Scientist: The target is a HIT family protein from the Bacillus cereus group: MDSCVICRNHCIKKNIIFEGKHMIVSLGAVESQVLGYIYVEPRRHIESWYELTSDEMLDLGLIIQKVSLFLKRELKAERVYTVTISEVVRHLHIHVIPREKHSDIKGLSLIEQATQQKVIRDKKVPEQAVEILKKKMQAFLKSEFEVAL

The starting minibinder is: QQQRRLSLLSSKEEEAEVAGYKITARVNIYRDDDDGGILIYVYFSLKFGDNDDDDFDFIFIIDDDDDGDVDVDDVFNFFFLFAIALARAIAAS

Structure prediction before any mutation:
Amino acid sequence: MDSCVICRNHCIKKNIIFEGKHMIVSLGAVESQVLGYIYVEPRRHIESWYELTSDEMLDLGLIIQKVSLFLKRELKAERVYTVTISEVVRHLHIHVIPREKHSDIKGLSLIEQATQQKVIRDKKVPEQAVEILKKKMQAFLKSEFEVAL
Amino acid sequence: QQQRRLSLLSSKEEEAEVAGYKITARVNIYRDDDDGGILIYVYFSLKFGDNDDDDFDFIFIIDDDDDGDVDVDDVFNFFFLFAIALARAIAAS
Repeated sequence: MDSCVICRNHCIKKNIIFEGKHMIVSLGAVESQVLGYIYVEPRRHIESWYELTSDEMLDLGLIIQKVSLFLKRELKAERVYTVTISEVVRHLHIHVIPREKHSDIKGLSLIEQATQQKVIRDKKVPEQAVEILKKKMQAFLKSEFEVAL
Repeated sequence: QQQRRLSLLSSKEEEAEVAGYKITARVNIYRDDDDGGILIYVYFSLKFGDNDDDDFDFIFIIDDDDDGDVDVDDVFNFFFLFAIALARAIAAS
């Protein structure tokens, strides 16, 4: 447990946006300066896509679909990237990265900015904007999954 | 730009219709020429009828430094079945 930061963050509820049946949505690194950047993380400590059960896979897909819809509506995202890379933290986590419609930064450059915190210019995302989006996403996901029952 | 040289190893794509959705899926597998790692690019879209509001594009990029034999048919089947299951679940909700 002390060897996995993701397991620890799930236990202490750090930066959690939504707790699904098998998957947790958490806030992406704020240092990235990419508004709407989030993680989707299995509750179970697994380290590869192929370890997912069918139920976990479906929960992951449904969450990504609803998060993508939210990001398209709230941020006018034209693309939403889902990325898995080899990292020191072995607990599987899917980076979800929105790309704005007219952004000068896209593709691999945007993915690097988010996942490696390589901020290309001194453009900061306001802390209030992050908090407002987080609260809206929390409410949206709660509604979408509670209504489905 | 010059940090990554990728060689396309394999590619597979298919279409299907499930639960009112037209599913298009494509998997490309690349080798990173510098470290021998594998990059898996998965794209699938779910299009419902003629209404653009329900269309979804999914782009997955999996960068795995641990080398192994990767069969495009196995990767494709895994994600294609996933796309089919997702379309059915969305239609049922």

Colleague: All structures here, and all verdicts on binding, are computed rather than measured.

Scientist: Round one is E15T+I61V. Binder E15 has no lasting target contact, while I61, on strand 4, pairs its backbone with target T82 and T84. Are these swaps likely to harm binding?

Colleague: No, likely neutral, so the starting design remains the incumbent. V61 keeps those hydrogen bonds and touches target V83. Both side chains are greasy and suit strands, which may make them interchangeable.

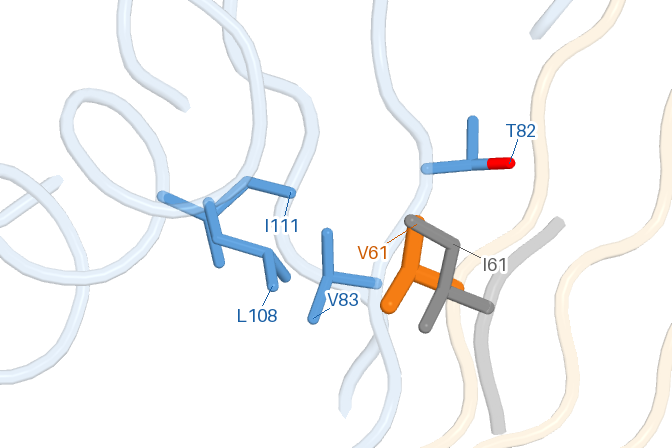
I61V near target T82, V83, L108 and I111, with the old side chain gray, the new one orange and target residues blue. Throughout, dashed lines are the polar contacts of just the one model drawn; some don't hold up in repeat predictions, and the text doesn't count them.

Scientist: In the binder's helix, F79 rests against target W49, and I90 against target Q65. Is predicted binding diminished in the F79P+I90H variant?

Colleague: Yes, greatly, and no reliable bound arrangement emerges. Proline may distort the helix while removing an aromatic contact, though histidine could share the blame.

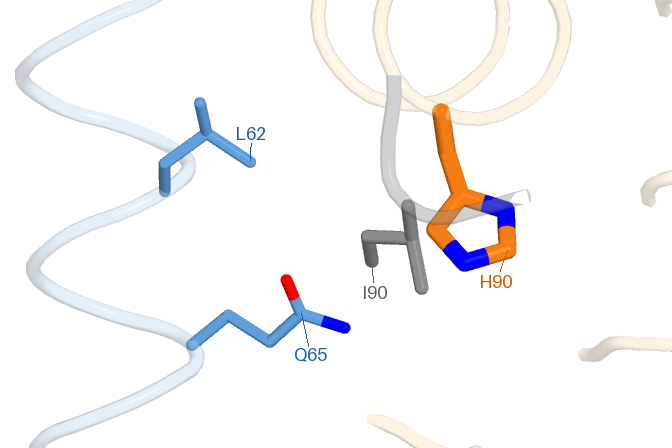
I90H beside target L62 and Q65.

Scientist: Binder D63 makes backbone hydrogen bonds with target T84 and S86 and touches I85; the binder's helical F82 covers target M57 and G61. After D63Q+F82D, how well does it bind?

Colleague: Probably far less well, and its placement becomes uncertain. Burying aspartate's charge on a nonpolar patch is a plausible cause, but neither swap is tested alone.

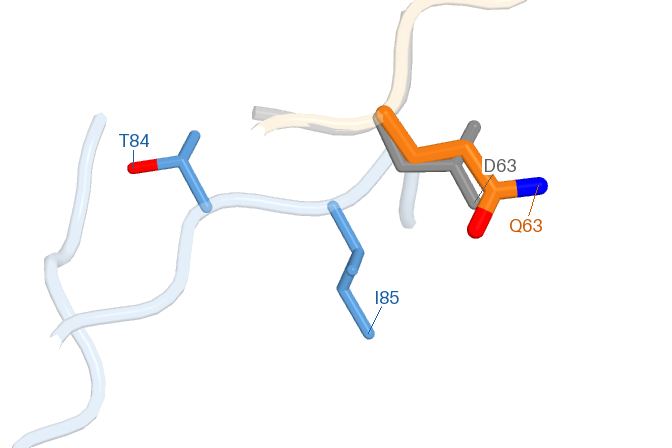
D63Q, overlaid on the incumbent's pose, near target T84 and I85.

Scientist: A85, in the binder's helix, only grazes target L58. Is A85M likely to be harmful to binding?

Colleague: No, likely beneficial, and it joins the incumbent. M85 lies against target S54, M57 and L58. Its long, flexible side chain presumably fills space along the target helix that alanine cannot reach.

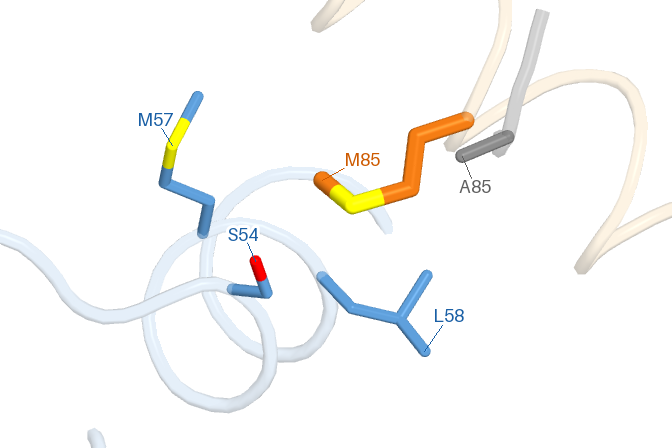
A85M beside target S54, M57 and L58.

Scientist: Binder F58, on strand 4, contacts target I64 and Q65, while binder F82 meets target M57 and G61. Does F58M+F82H diminish predicted binding?

Colleague: Yes, severely, leaving no trustworthy model of the complex. Methionine lacks the flat ring and histidine is more polar, so either could loosen the hydrophobic packing.

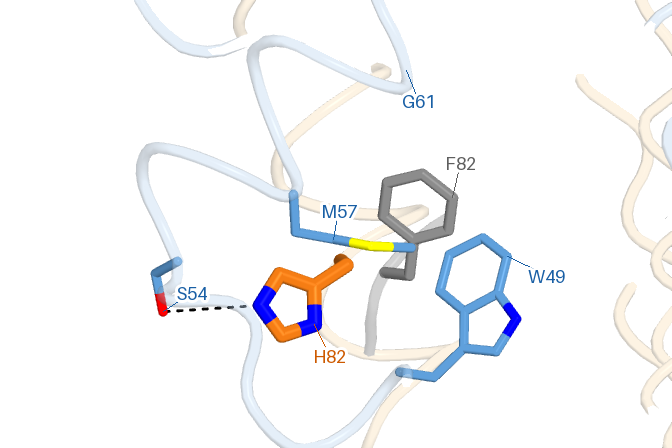
F82H among target W49, S54, M57 and G61.

Scientist: The binder's helical L86 sits against target G61 and L62. How well does the design bind after L86Q?

Colleague: Probably less well, so leucine stays. Q86 still touches target G61 and hydrogen-bonds to the backbone of L62, but binder A89 loses target L58. The polar bond apparently cannot repay the lost nonpolar contact.

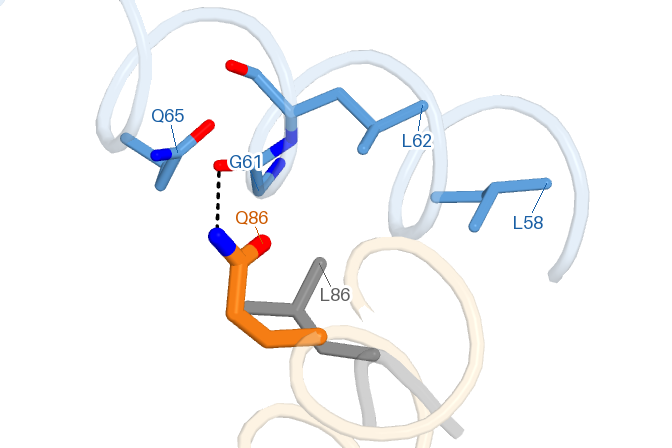
L86Q near target L58, G61, L62 and Q65.

Scientist: Binder D63 pairs with target T84 and S86, and binder F79 leans on target W49. Is D63T+F79D likely to hurt binding?

Colleague: Yes, likely very harmful, with no dependable docking. Threonine usually suits strands, so I suspect the charge placed beside the target's tryptophan, although the two effects are entangled.

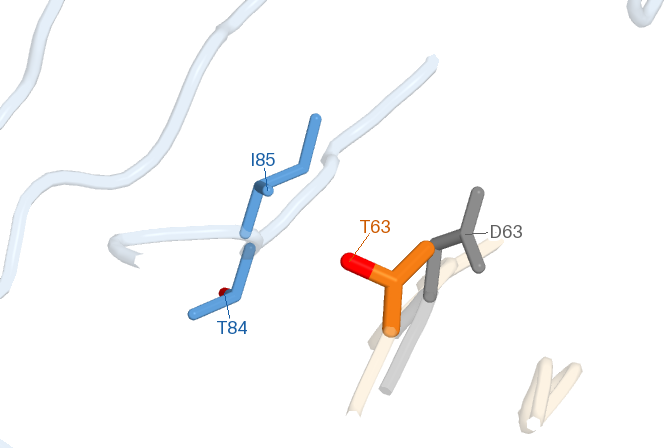
D63T beside target T84 and I85.

Scientist: Binder L39, on strand 3, has no persistent target partner, while I59, on strand 4, hydrogen-bonds through its backbone to target T82. Is modelled binding diminished by L39F+I59M?

Colleague: No, it is about the same, and the incumbent stands. F39 finds no partner either; M59 keeps the bonds and adds contact with target Y81. Backbone pairing may matter more here than extra reach.

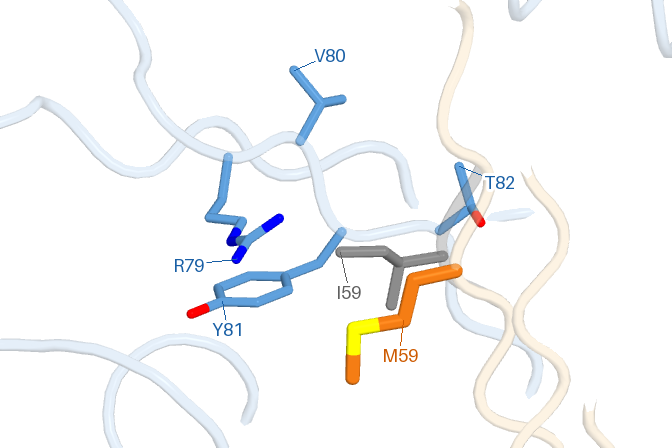
I59M alongside target R79, V80, Y81 and T82.

Scientist: Binder S7, on strand 1, lacks a stable target contact, and binder D63 lies along target T84, I85 and S86. After S7T+D63F, how well does it bind?

Colleague: Probably better than before, and both swaps carry forward. T7 remains unengaged, while F63 preserves the backbone pairing and nestles against target V83, I85 and L108. Covering that greasy patch is the likelier explanation, though a contribution from T7 is possible.

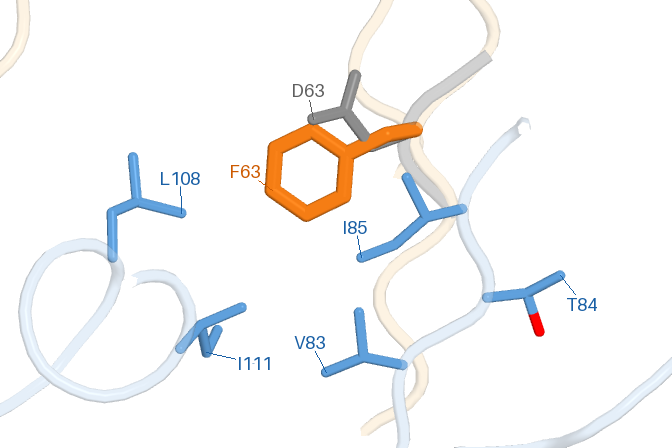
D63F among target V83, I85, L108 and I111.

Scientist: Binder F56, on strand 4, rests on target Q65; D74, in the binder's helix, holds no regular contact. Is F56S+D74V likely to harm binding?

Colleague: No, likely beneficial, making this the incumbent. S56 hydrogen-bonds to target Q65, and V74 stays out of the interface. A small hydroxyl may suit that polar amide, or valine may help indirectly; this round cannot separate them.

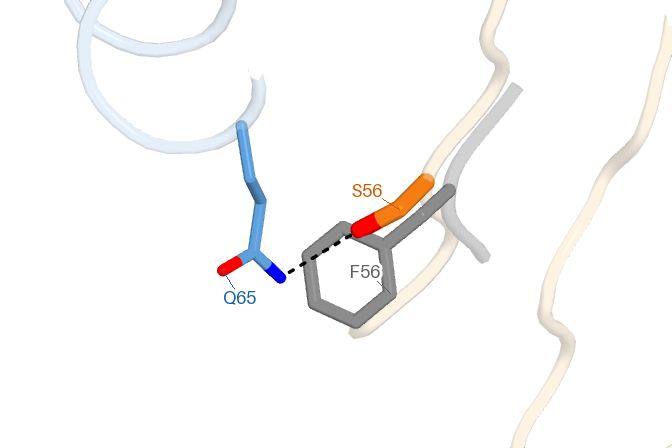
F56S beside target Q65.

Scientist: Binder F63 covers target V83, I85 and L108, and binder L86 meets target G61 and L62. Is predicted binding diminished in the F63D+L86M variant?

Colleague: Yes, sharply. D63 still pairs with the target strand but loses V83 and L108 on the target, and M86 retains only target G61. Elsewhere, binder R4 loses a salt bridge to target E112, and binder I62 and M85 lose target T84 and M57, respectively. Uncovering the greasy patch probably contributes.

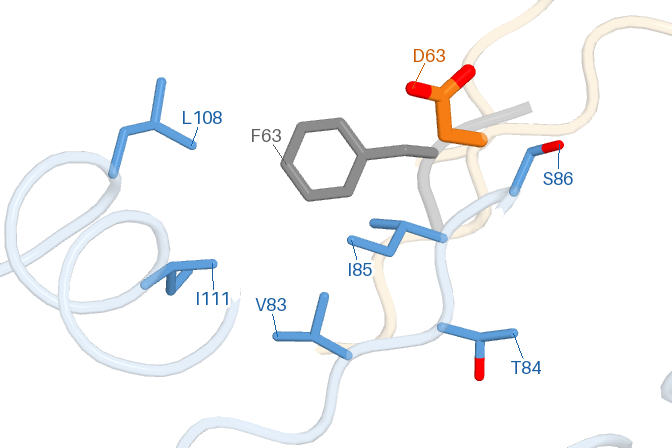
F63D near target V83, I85, S86 and L108.

Scientist: Binder S45, on strand 3, makes no consistent target contact. How does binding fare after S45N?

Colleague: Probably about as well as before, so the swap is not kept. N45 gains no contact, which fits a mild polar exchange away from the interface.

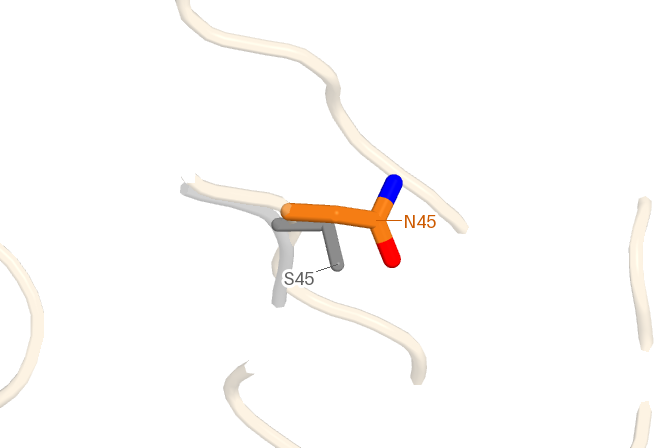
S45N, with no target residue close enough to draw.

Scientist: R4, in a binder loop, touches target L108 and forms that salt bridge with E112. Binder I61 pairs with target T82 and T84. Is R4K+I61E likely to be harmful?

Colleague: Yes, likely very damaging to binding, and the binder cannot be placed reliably. Lysine conserves the positive charge, so suspicion falls more on glutamate, which brings a charge near target V83 where nonpolar valine is tolerated.

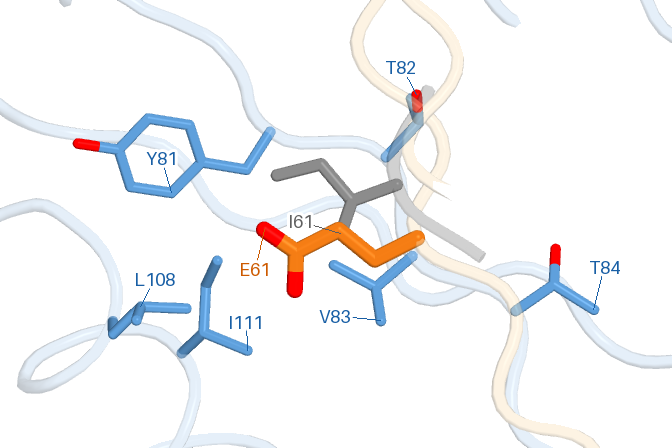
I61E near target T82, V83, T84 and L108.

Scientist: Binder F58 presses on target I64 and Q65, and binder I59 bonds to target T82. Does F58T+I59K diminish expected binding?

Colleague: Yes, drastically, with no convincing complex. Threonine may leave a gap where the ring sits, and lysine may be repelled by target R79. Either could account for it.

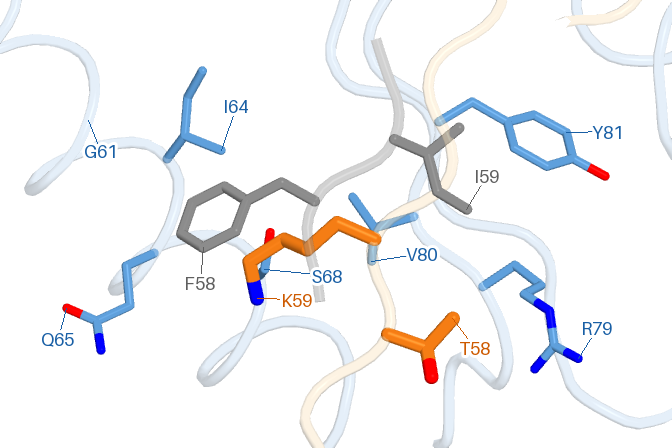
F58T+I59K near target I64, Q65, R79 and Y81.

Scientist: Binder A25, on strand 2, has no sustained contact with the target. After A25F, how well does the design bind?

Colleague: Probably much as before, and the incumbent is unchanged. F25 also misses the target, so its added bulk seems to buy nothing.

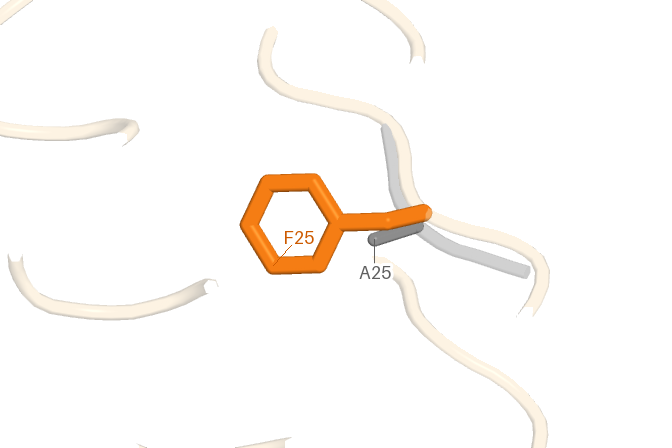
A25F, with no target residue within drawing distance.

Scientist: Binder F63 sits on target V83, I85 and L108, and the binder's helical F78 on target W49, Y50 and M57. Is F63D+F78K likely to harm binding?

Colleague: Yes, likely by a wide margin. D63 keeps backbone pairing but, of that trio, touches only I85. K78 retains target Y50 and M57 but loses W49, while binder R4 and M85 again lose target E112 and M57. Trading rings for charges plausibly weakens both hydrophobic patches, in unknown proportions.

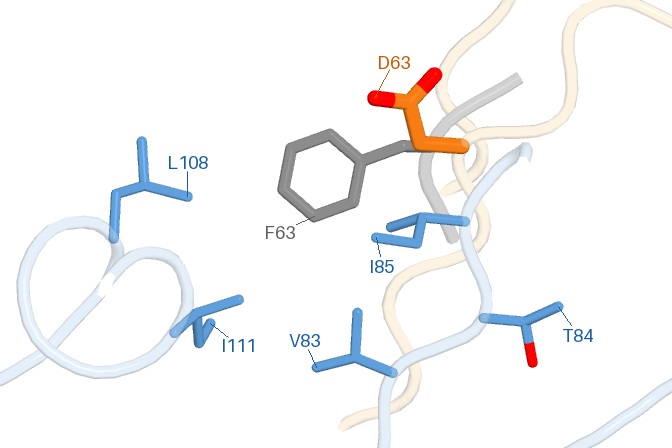
F63D beside target V83, T84, I85 and L108.

Scientist: Which design comes out best overall?

Colleague: The one carrying S7T+F56S+D63F+D74V+A85M, predicted to bind far better than the start, with a confidently modelled interface: QQQRRLTLLSSKEEEAEVAGYKITARVNIYRDDDDGGILIYVYFSLKFGDNDDDDSDFIFIIFDDDDGDVDVDVVFNFFFLFAIMLARAIAAS

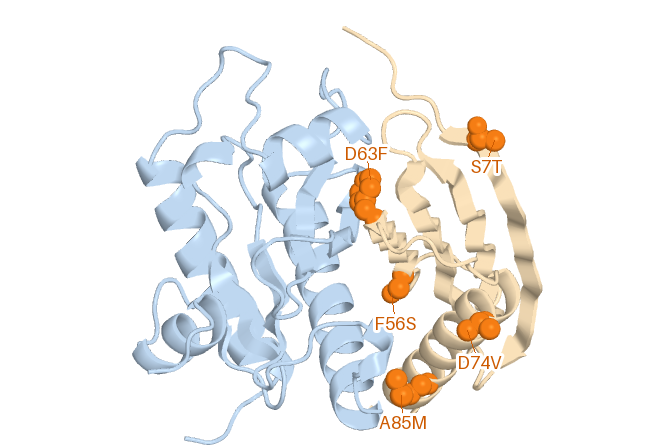
The whole final complex, with the target pale blue, the binder pale orange and side chains that differ from the start as orange spheres.

Scientist: What does this target want from a binder?

Colleague: The predictions favor a strand whose backbone, at binder positions 59, 61 and 63, pairs with target T82 and T84. Methionine at 59 and valine at 61 are tolerated. Along that strand they favor hydrophobic side chains: F58 and F60 against target I64, I62 against target W49, and F63 over target V83, I85 and L108.

They also favor a greasy helix face, with aromatic binder F78, F79 and F82 around target W49, a long nonpolar M85 reaching target M57 and L58, and L86 over target G61 and L62. Polar partners complete the modelled interface, binder S56 meeting target Q65 and binder R4 meeting target E112.

They argue against glutamine at binder position 86 and, less certainly because those swaps come in pairs, against charges at 61, 63, 78, 79 or 82, proline in the helix, and losing the rings at 58 or 82. Lone swaps away from the interface bring no predicted gain.